Client: Which surface of the bacterial tRNA threonylcarbamoyladenosine biosynthesis protein TsaE does this antibody Fv cover?

Target: MSRYDSRQMPHVLDIVSHSAAQTVRIGHRLGELLGPGDTLLLYGDFGAGKTHLTKGIAQGLGSDDMVNSPSFVLINEYRSGLAHRRAPIYHIDLYRIEDPAALVGIGLDDALDGHGICVIEWAERLDALLPPEHLAIHLRHVSETKRSLRFEPHGQRAADLIESLKRTAFA

Starting design: VH: QVQLVQSGAEVKKPGASVKVSCKASGYTDDWYLMHWVRQAPGQGLEWMGRISIFRGTTKYAPRLQDRVTMTRDTSTSTVYMELSSLRSEDTAVYYCAREEDNEGFQYWGQGTTVTVSS VL: DVVMTQSPLSLPVTLGQPASISCKSSQSSVFINGQSLLHWFQQRPGQSPRRLIYKGSNRASGVPDRFSGSGSGTDFTLKISRVEAEDVGVYYCMQHLGGLYTFGQGTRLEIK

Predicted starting complex, target first:
Amino acid sequence: MSRYDSRQMPHVLDIVSHSAAQTVRIGHRLGELLGPGDTLLLYGDFGAGKTHLTKGIAQGLGSDDMVNSPSFVLINEYRSGLAHRRAPIYHIDLYRIEDPAALVGIGLDDALDGHGICVIEWAERLDALLPPEHLAIHLRHVSETKRSLRFEPHGQRAADLIESLKRTAFA
Amino acid sequence: QVQLVQSGAEVKKPGASVKVSCKASGYTDDWYLMHWVRQAPGQGLEWMGRISIFRGTTKYAPRLQDRVTMTRDTSTSTVYMELSSLRSEDTAVYYCAREEDNEGFQYWGQGTTVTVSS
Amino acid sequence: DVVMTQSPLSLPVTLGQPASISCKSSQSSVFINGQSLLHWFQQRPGQSPRRLIYKGSNRASGVPDRFSGSGSGTDFTLKISRVEAEDVGVYYCMQHLGGLYTFGQGTRLEIK
Repeated sequence: MSRYDSRQMPHVLDIVSHSAAQTVRIGHRLGELLGPGDTLLLYGDFGAGKTHLTKGIAQGLGSDDMVNSPSFVLINEYRSGLAHRRAPIYHIDLYRIEDPAALVGIGLDDALDGHGICVIEWAERLDALLPPEHLAIHLRHVSETKRSLRFEPHGQRAADLIESLKRTAFA
Repeated sequence: QVQLVQSGAEVKKPGASVKVSCKASGYTDDWYLMHWVRQAPGQGLEWMGRISIFRGTTKYAPRLQDRVTMTRDTSTSTVYMELSSLRSEDTAVYYCAREEDNEGFQYWGQGTTVTVSS
Repeated sequence: DVVMTQSPLSLPVTLGQPASISCKSSQSSVFINGQSLLHWFQQRPGQSPRRLIYKGSNRASGVPDRFSGSGSGTDFTLKISRVEAEDVGVYYCMQHLGGLYTFGQGTRLEIK
């Protein structure tokens, strides 16, 4: 078979979510596949569903913690609740960061050092600290109830993660 | 519960390499980092690097990064540390140590003595 | 290039008396929510190290309550309220920052 017939990026995944509840469910399925050292970068405007996706992700990791926007705190830490598998979940919101130098002062490089699972909102504020391996997720408003989620893997782990998610989302 | 058992003592000549193993037993999840720490005779502890069991990724002390390699075999719950181009200054006890959850090194191996002499 | 400085390096203590060990970092290890990524270890003679205190002040499982940790930023202290014979050994602080881990030089505790 000619490779020319496979023009799509085989690891990119596009999903339309029809409700906040569906966005949470997508996050749940993704969360079930994550582990320490995974980094998710969430891109999108206010109301695009980033916190709903993060809520689902924390649920898929077995967290009982209440997921809220970390807005003024910059970083919330949740605990995974899976039996015999414990790691921090760092929920990071960079909306208020204007100077990239401030990222070092909040401990972002330590959050990214491989102990936990990082979910970073407003990731376009990252600069030199952008991890080379990550999963980029672009959320866009489509209509009143619909959101578009585009999953773009960077690196082999992220590609494997997306292929696993494709199997889970369509089973 | 978790126990870390290391391979036996090694005697090496300068310029050789050594590979020390660390086998985890008891509870066998993969959500942790395995560190290597060495202690030269009469000296303090020196961190050498770590490997993520879940991801297989490594981070090494800058002083050693050209000579140290860490690998894991998840099927046997075993981590390996290889140190090349050995010098007499590498004579030390080498420890593996398991870290969970950013909480420091909760479990330590018994240590492996590596002696580098002519 | 984090430098961890312990003092004193040698600590002779009378049995039953308190002991205090200082650990100072050249660079702050304050982490998310004000947590410090600084830990304390004990190495008894002839043994592997063991964890005593993690994240500045949390006592590890099985560690007697006479051990306590305090401090923040760059200055940390390990205290033993009443030294017992089994406390003889070398005590190390360790900080990690940016995925790199650094031990202090060690403090040798001995009974007078």

Consultant: Mostly loops, around target Leu34 to Asp38, His84 to Ala87 and Asp113 to His115, plus helical Asp110 and Arg157. Numbering is sequential along each chain, and residues without a chain label are the target's. Every structure here, and every gain, loss or lack of change, is computed rather than measured.

Client: What do heavy-chain F54I and light-chain L37Y do together?

Consultant: They are expected to reduce affinity greatly. Originally the phenylalanine rests against Leu34, Gly35, Pro36 and Arg157, and the leucine against Asp110. The mutant cannot be placed reliably, so its contacts are unknown.

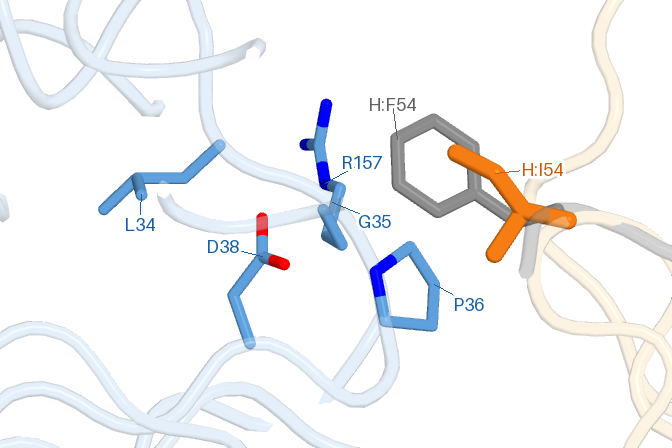
Heavy-chain F54I near Pro36 and Arg157, with the old side chain gray, the new one orange and target residues blue. Dashes in these pictures mark polar contacts in a single prediction; the description keeps to bonds found in a majority of the models.

Client: And heavy-chain Y27L with F54V?

Consultant: This pair is expected to reduce affinity. Leucine loses the tyrosine's packing and backbone hydrogen bond with His84, while valine only grazes His115. The binder shifts, gaining a salt bridge to Asp113 but losing one to Arg85.

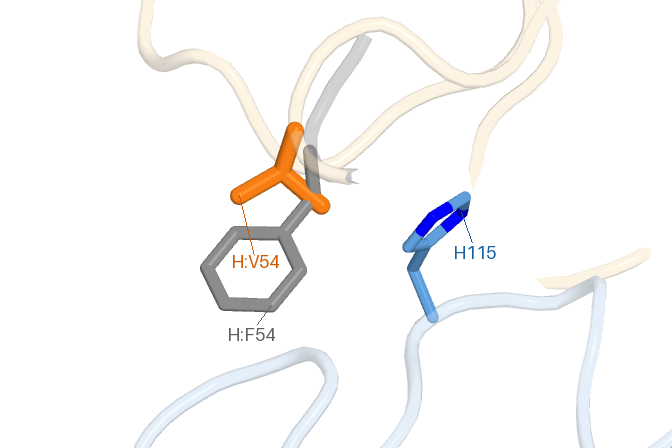
Heavy-chain F54V near His115, with the old binder superimposed on the new pose.

Client: What about heavy-chain R55W?

Consultant: A large reduction in affinity is expected. The arginine forms salt bridges with Asp38 and Glu133 and hydrogen-bonds to the Gly37 backbone. Losing its charge may matter, but there is no dependable model of the new contacts.

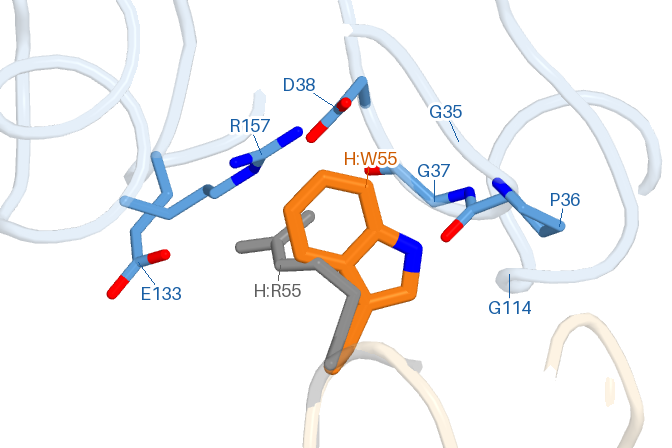
Heavy-chain R55W, overlaid on the earlier pose, near Asp38 and Glu133.

Client: How does heavy-chain F54I fare alone?

Consultant: By itself it is expected to reduce affinity sharply, and the binding position becomes uncertain. A branched side chain probably cannot replace the flat ring against Gly35 and Pro36.

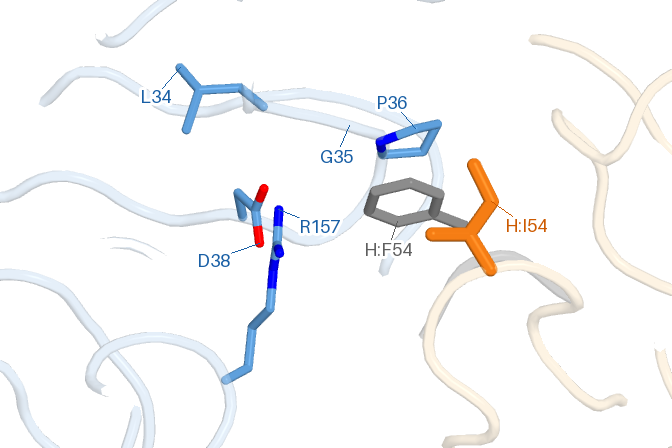
Heavy-chain F54I, overlaid on the earlier pose, near Gly35 and Pro36.

Client: And heavy-chain Y27Q with F54Y?

Consultant: Reduced affinity is expected. Glutamine scarcely reaches His84. The new tyrosine keeps most of the phenylalanine's contacts and hydrogen-bonds to Arg157, but leaves Leu34. Either edit could be responsible.

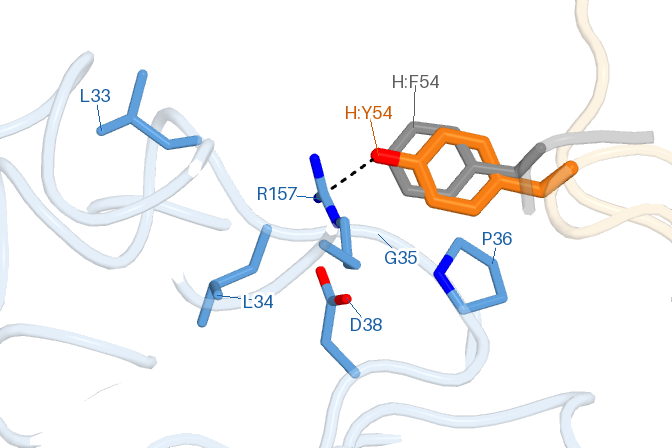
Heavy-chain F54Y near Leu34, Pro36 and Arg157.

Client: What does light-chain L37Y do alone?

Consultant: It is expected to reduce affinity severely. No trustworthy arrangement emerges, though the space leucine occupies beside Asp110 may be too tight for tyrosine.

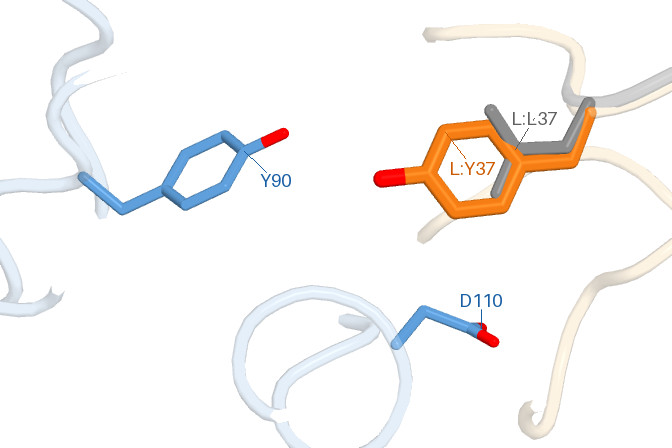
Light-chain L37Y, overlaid on the earlier pose, near Tyr90 and Asp110.

Client: What about light-chain F31G?

Consultant: This edit is expected to enhance affinity, making it the best design so far. The ring lay against Tyr90, Asp110 and Ala111, whereas glycine just brushes Asp110. Heavy-chain Glu103 gains a salt bridge to Arg86, but the local contacts do not explain the benefit. The glycine carries forward.

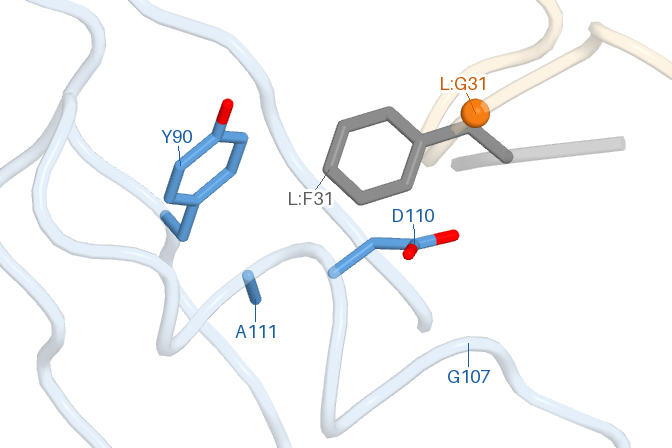
Light-chain F31G near Tyr90, Asp110 and Ala111.

Client: And heavy-chain W31M?

Consultant: Affinity is expected to fall steeply. Tryptophan spans two target loops, touching Gly35, Pro36 and Arg85 through Ala87. The methionine mutant has no reliable placement, which suggests the broad ring helps seat the binder.

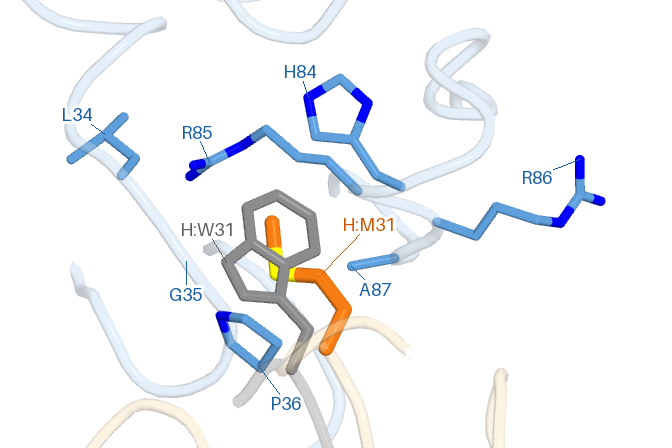
Heavy-chain W31M near Pro36, Arg85 and Ala87.

Client: How about heavy-chain W31Y with D101H?

Consultant: Together they are expected to reduce affinity greatly. Tyrosine keeps the tryptophan's partners and adds a hydrogen bond to the Leu34 backbone. Histidine still touches Arg86, but the aspartate's salt bridge to it disappears, as does that of heavy-chain Glu103. The two edits' effects cannot be separated.

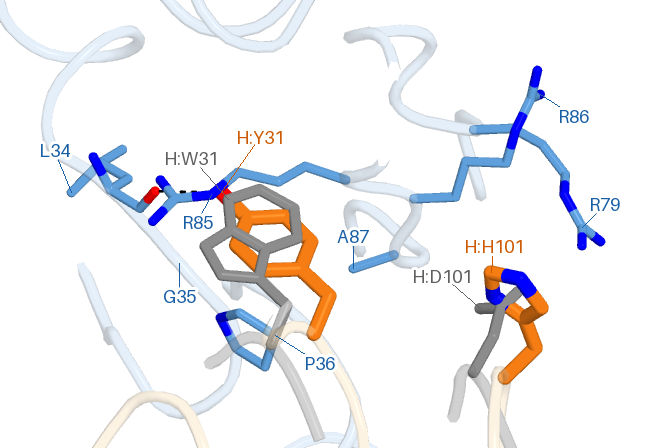
Heavy-chain W31Y and D101H near Leu34, Pro36 and Arg86.

Client: What happens with heavy-chain R55T and E103S?

Consultant: Affinity is expected to stay about level, so neither is kept. The salt bridges to Asp38, Glu133 and Arg86 go, and the new serine finds no stable partner. Threonine contacts Gly35 and Arg157, and both it and heavy-chain Ser52 hydrogen-bond to the Pro36 backbone, perhaps compensating.

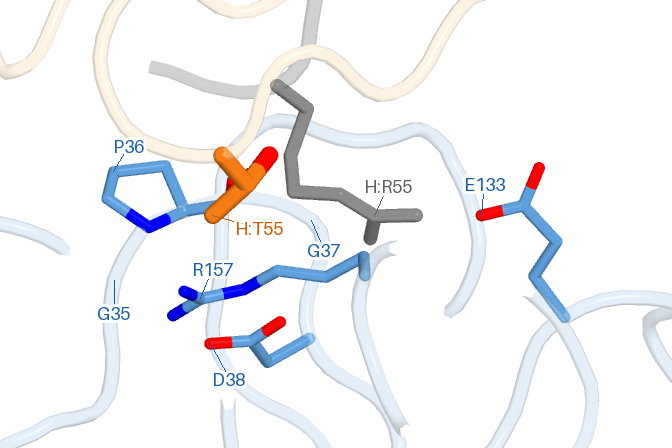
Heavy-chain R55T near Pro36, Asp38 and Glu133.

Client: And heavy-chain R50Y with light-chain G98D?

Consultant: That mutant is expected to reduce affinity drastically. The arginine hydrogen-bonded to the Asp113 backbone, and the glycine's backbone to Asp110. An added aspartate might be repelled by this acidic stretch, but the new geometry is too uncertain to say.

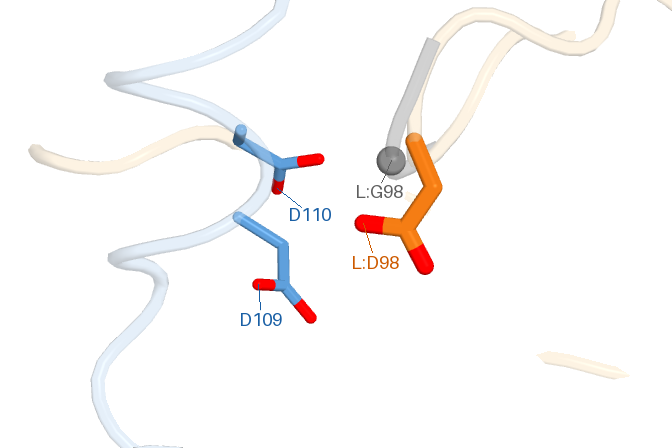
Light-chain G98D near Asp109 and Asp110.

Client: What about light-chain Q35N?

Consultant: Essentially unchanged affinity is expected, and the edit is dropped. Glutamine had no lasting contact, and asparagine only skims Glu77. Heavy-chain Glu103 loses its bridge to Arg86, suggesting that bridge contributes little.

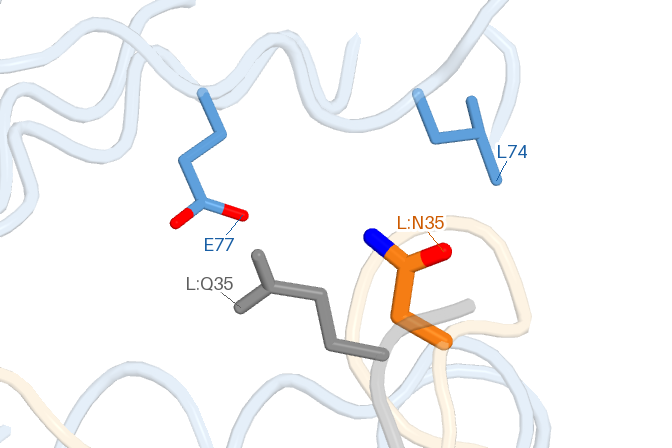
Light-chain Q35N near Leu74 and Glu77.

Client: How do heavy-chain D30T and S52V fare?

Consultant: They are expected to enhance affinity, and both join the best design so far. Threonine gives up the aspartate's salt bridge to Arg85, while valine settles against Pro36, where serine had no steady contact. The light-chain Gly99 backbone gains a hydrogen bond to Asp113, although some His115 contacts go. Added nonpolar packing may help, but neither edit is isolated.

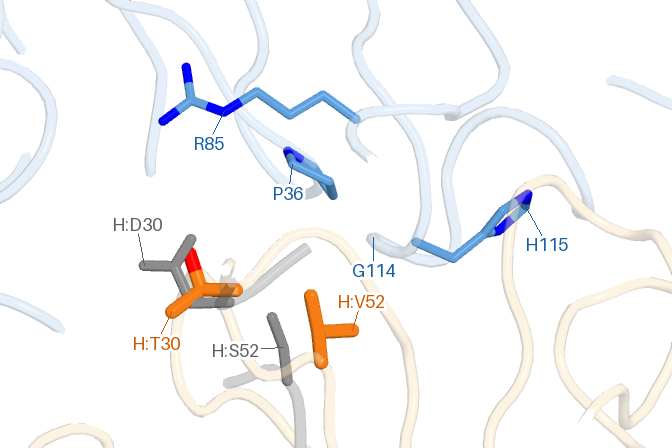
Heavy-chain S52V and D30T near Pro36 and Arg85.

Client: And heavy-chain W31D with L33V?

Consultant: The expected result is much lower affinity. Valine keeps the leucine's contact with His115. Aspartate forms a salt bridge with Arg85 but loses the tryptophan's reach to Gly35, Leu61, Ala87 and Ile117. A charge pair seems a poor substitute for filling that largely nonpolar site.

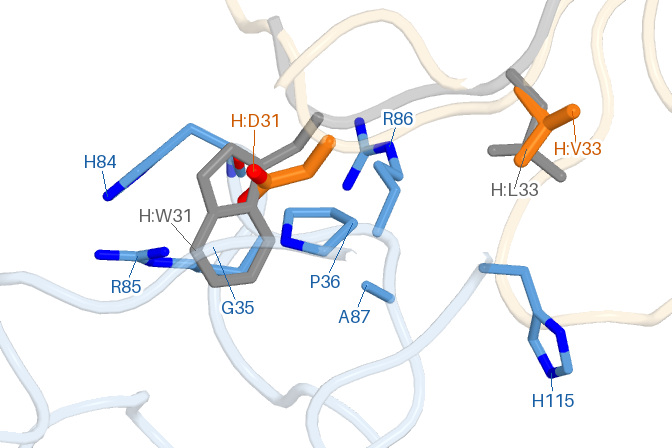
Heavy-chain W31D and L33V near Pro36, Arg85 and His115.

Client: What about heavy-chain D29F with R55T?

Consultant: These are expected to reduce affinity strongly. Phenylalanine loses the aspartate's salt bridge to Arg85, and threonine only touches Gly37, abandoning Asp38 and Glu133. Unlike the earlier threonine mutant, this one gains no hydrogen bonds to Pro36, which may partly explain the difference.

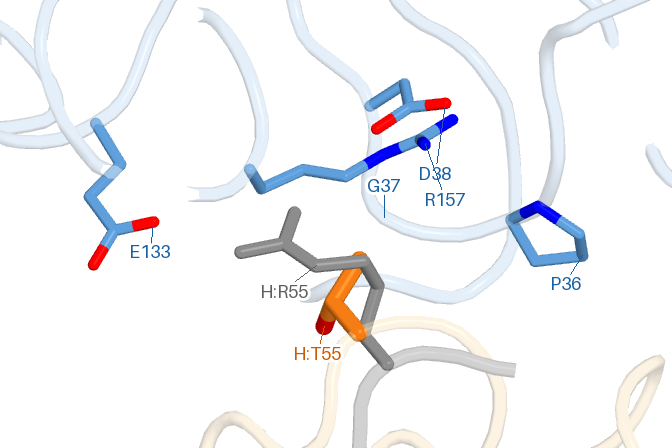
Heavy-chain R55T near Gly37, Asp38 and Glu133.

Client: And heavy-chain D101E with light-chain Y101R?

Consultant: Enhanced affinity is expected, so both are kept. Glutamate retains the salt bridge to Arg79 and trades Arg86 and Ala87 for Pro88. The tyrosine no longer had a stable contact, whereas arginine pairs with Asp113, as heavy-chain Arg50 now does too. Positive charge plausibly suits this acidic spot, though the credit belongs to the pair.

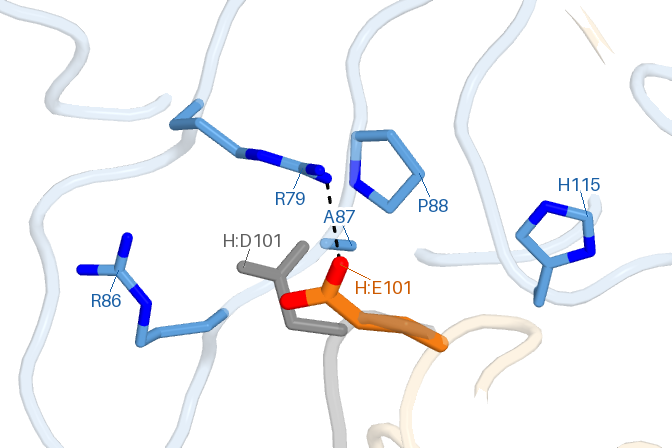
Heavy-chain D101E near Arg79, Arg86 and Pro88.

Client: What do heavy-chain Y27F and R55W do?

Consultant: They are expected to reduce affinity greatly. Phenylalanine loses the tyrosine's contact with His84. Tryptophan hydrogen-bonds to Asp38 and the Gly37 backbone but cannot form the arginine's salt bridges, consistent with its poor showing alone.

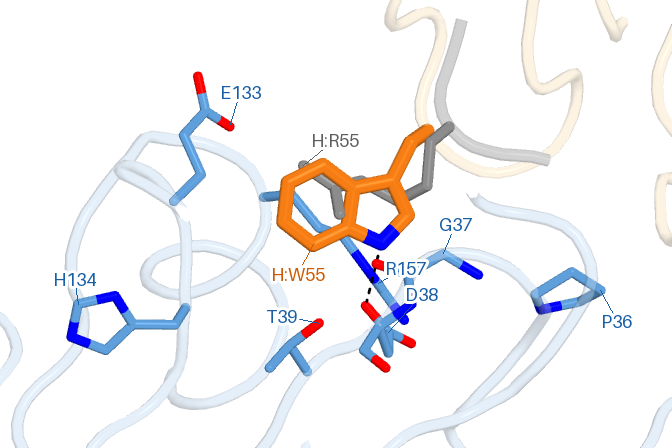
Heavy-chain R55W near Gly37, Asp38 and Glu133.

Client: Which design comes out best overall?

Consultant: The one combining heavy-chain D30T, S52V and D101E with light-chain F31G and Y101R, which together are expected to enhance affinity greatly over the start.

Final design: VH: QVQLVQSGAEVKKPGASVKVSCKASGYTDTWYLMHWVRQAPGQGLEWMGRIVIFRGTTKYAPRLQDRVTMTRDTSTSTVYMELSSLRSEDTAVYYCAREEENEGFQYWGQGTTVTVSS VL: DVVMTQSPLSLPVTLGQPASISCKSSQSSVGINGQSLLHWFQQRPGQSPRRLIYKGSNRASGVPDRFSGSGSGTDFTLKISRVEAEDVGVYYCMQHLGGLRTFGQGTRLEIK

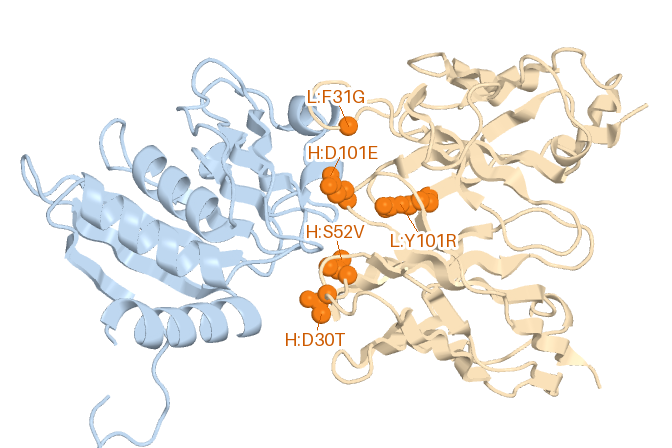
The final complex, with the target pale blue, the binder pale orange and side chains changed from the start as orange spheres.

Client: So what does this target want from a binder?

Consultant: The predictions favor aromatic rings around Gly35 and Pro36: heavy-chain Trp31, reaching Leu61 and Ile117, and heavy-chain Phe54, reaching Arg157. They also favor complementary charges, with heavy-chain Arg55 facing Asp38 and Glu133, heavy-chain Glu101 facing Arg79, and heavy-chain Arg50 and light-chain Arg101 facing Asp113. Near Asp110, they prefer light-chain Gly31 and Leu37 to aromatic residues. Heavy-chain Tyr27 on His84 and heavy-chain Val52, now on Gly114, add packing, though their evidence comes from paired edits.

The predictions argue against smaller side chains at heavy-chain 31, branched ones at heavy-chain 54, tryptophan at heavy-chain 55 and, more tentatively, an acid at light-chain 98 beside the target's aspartates.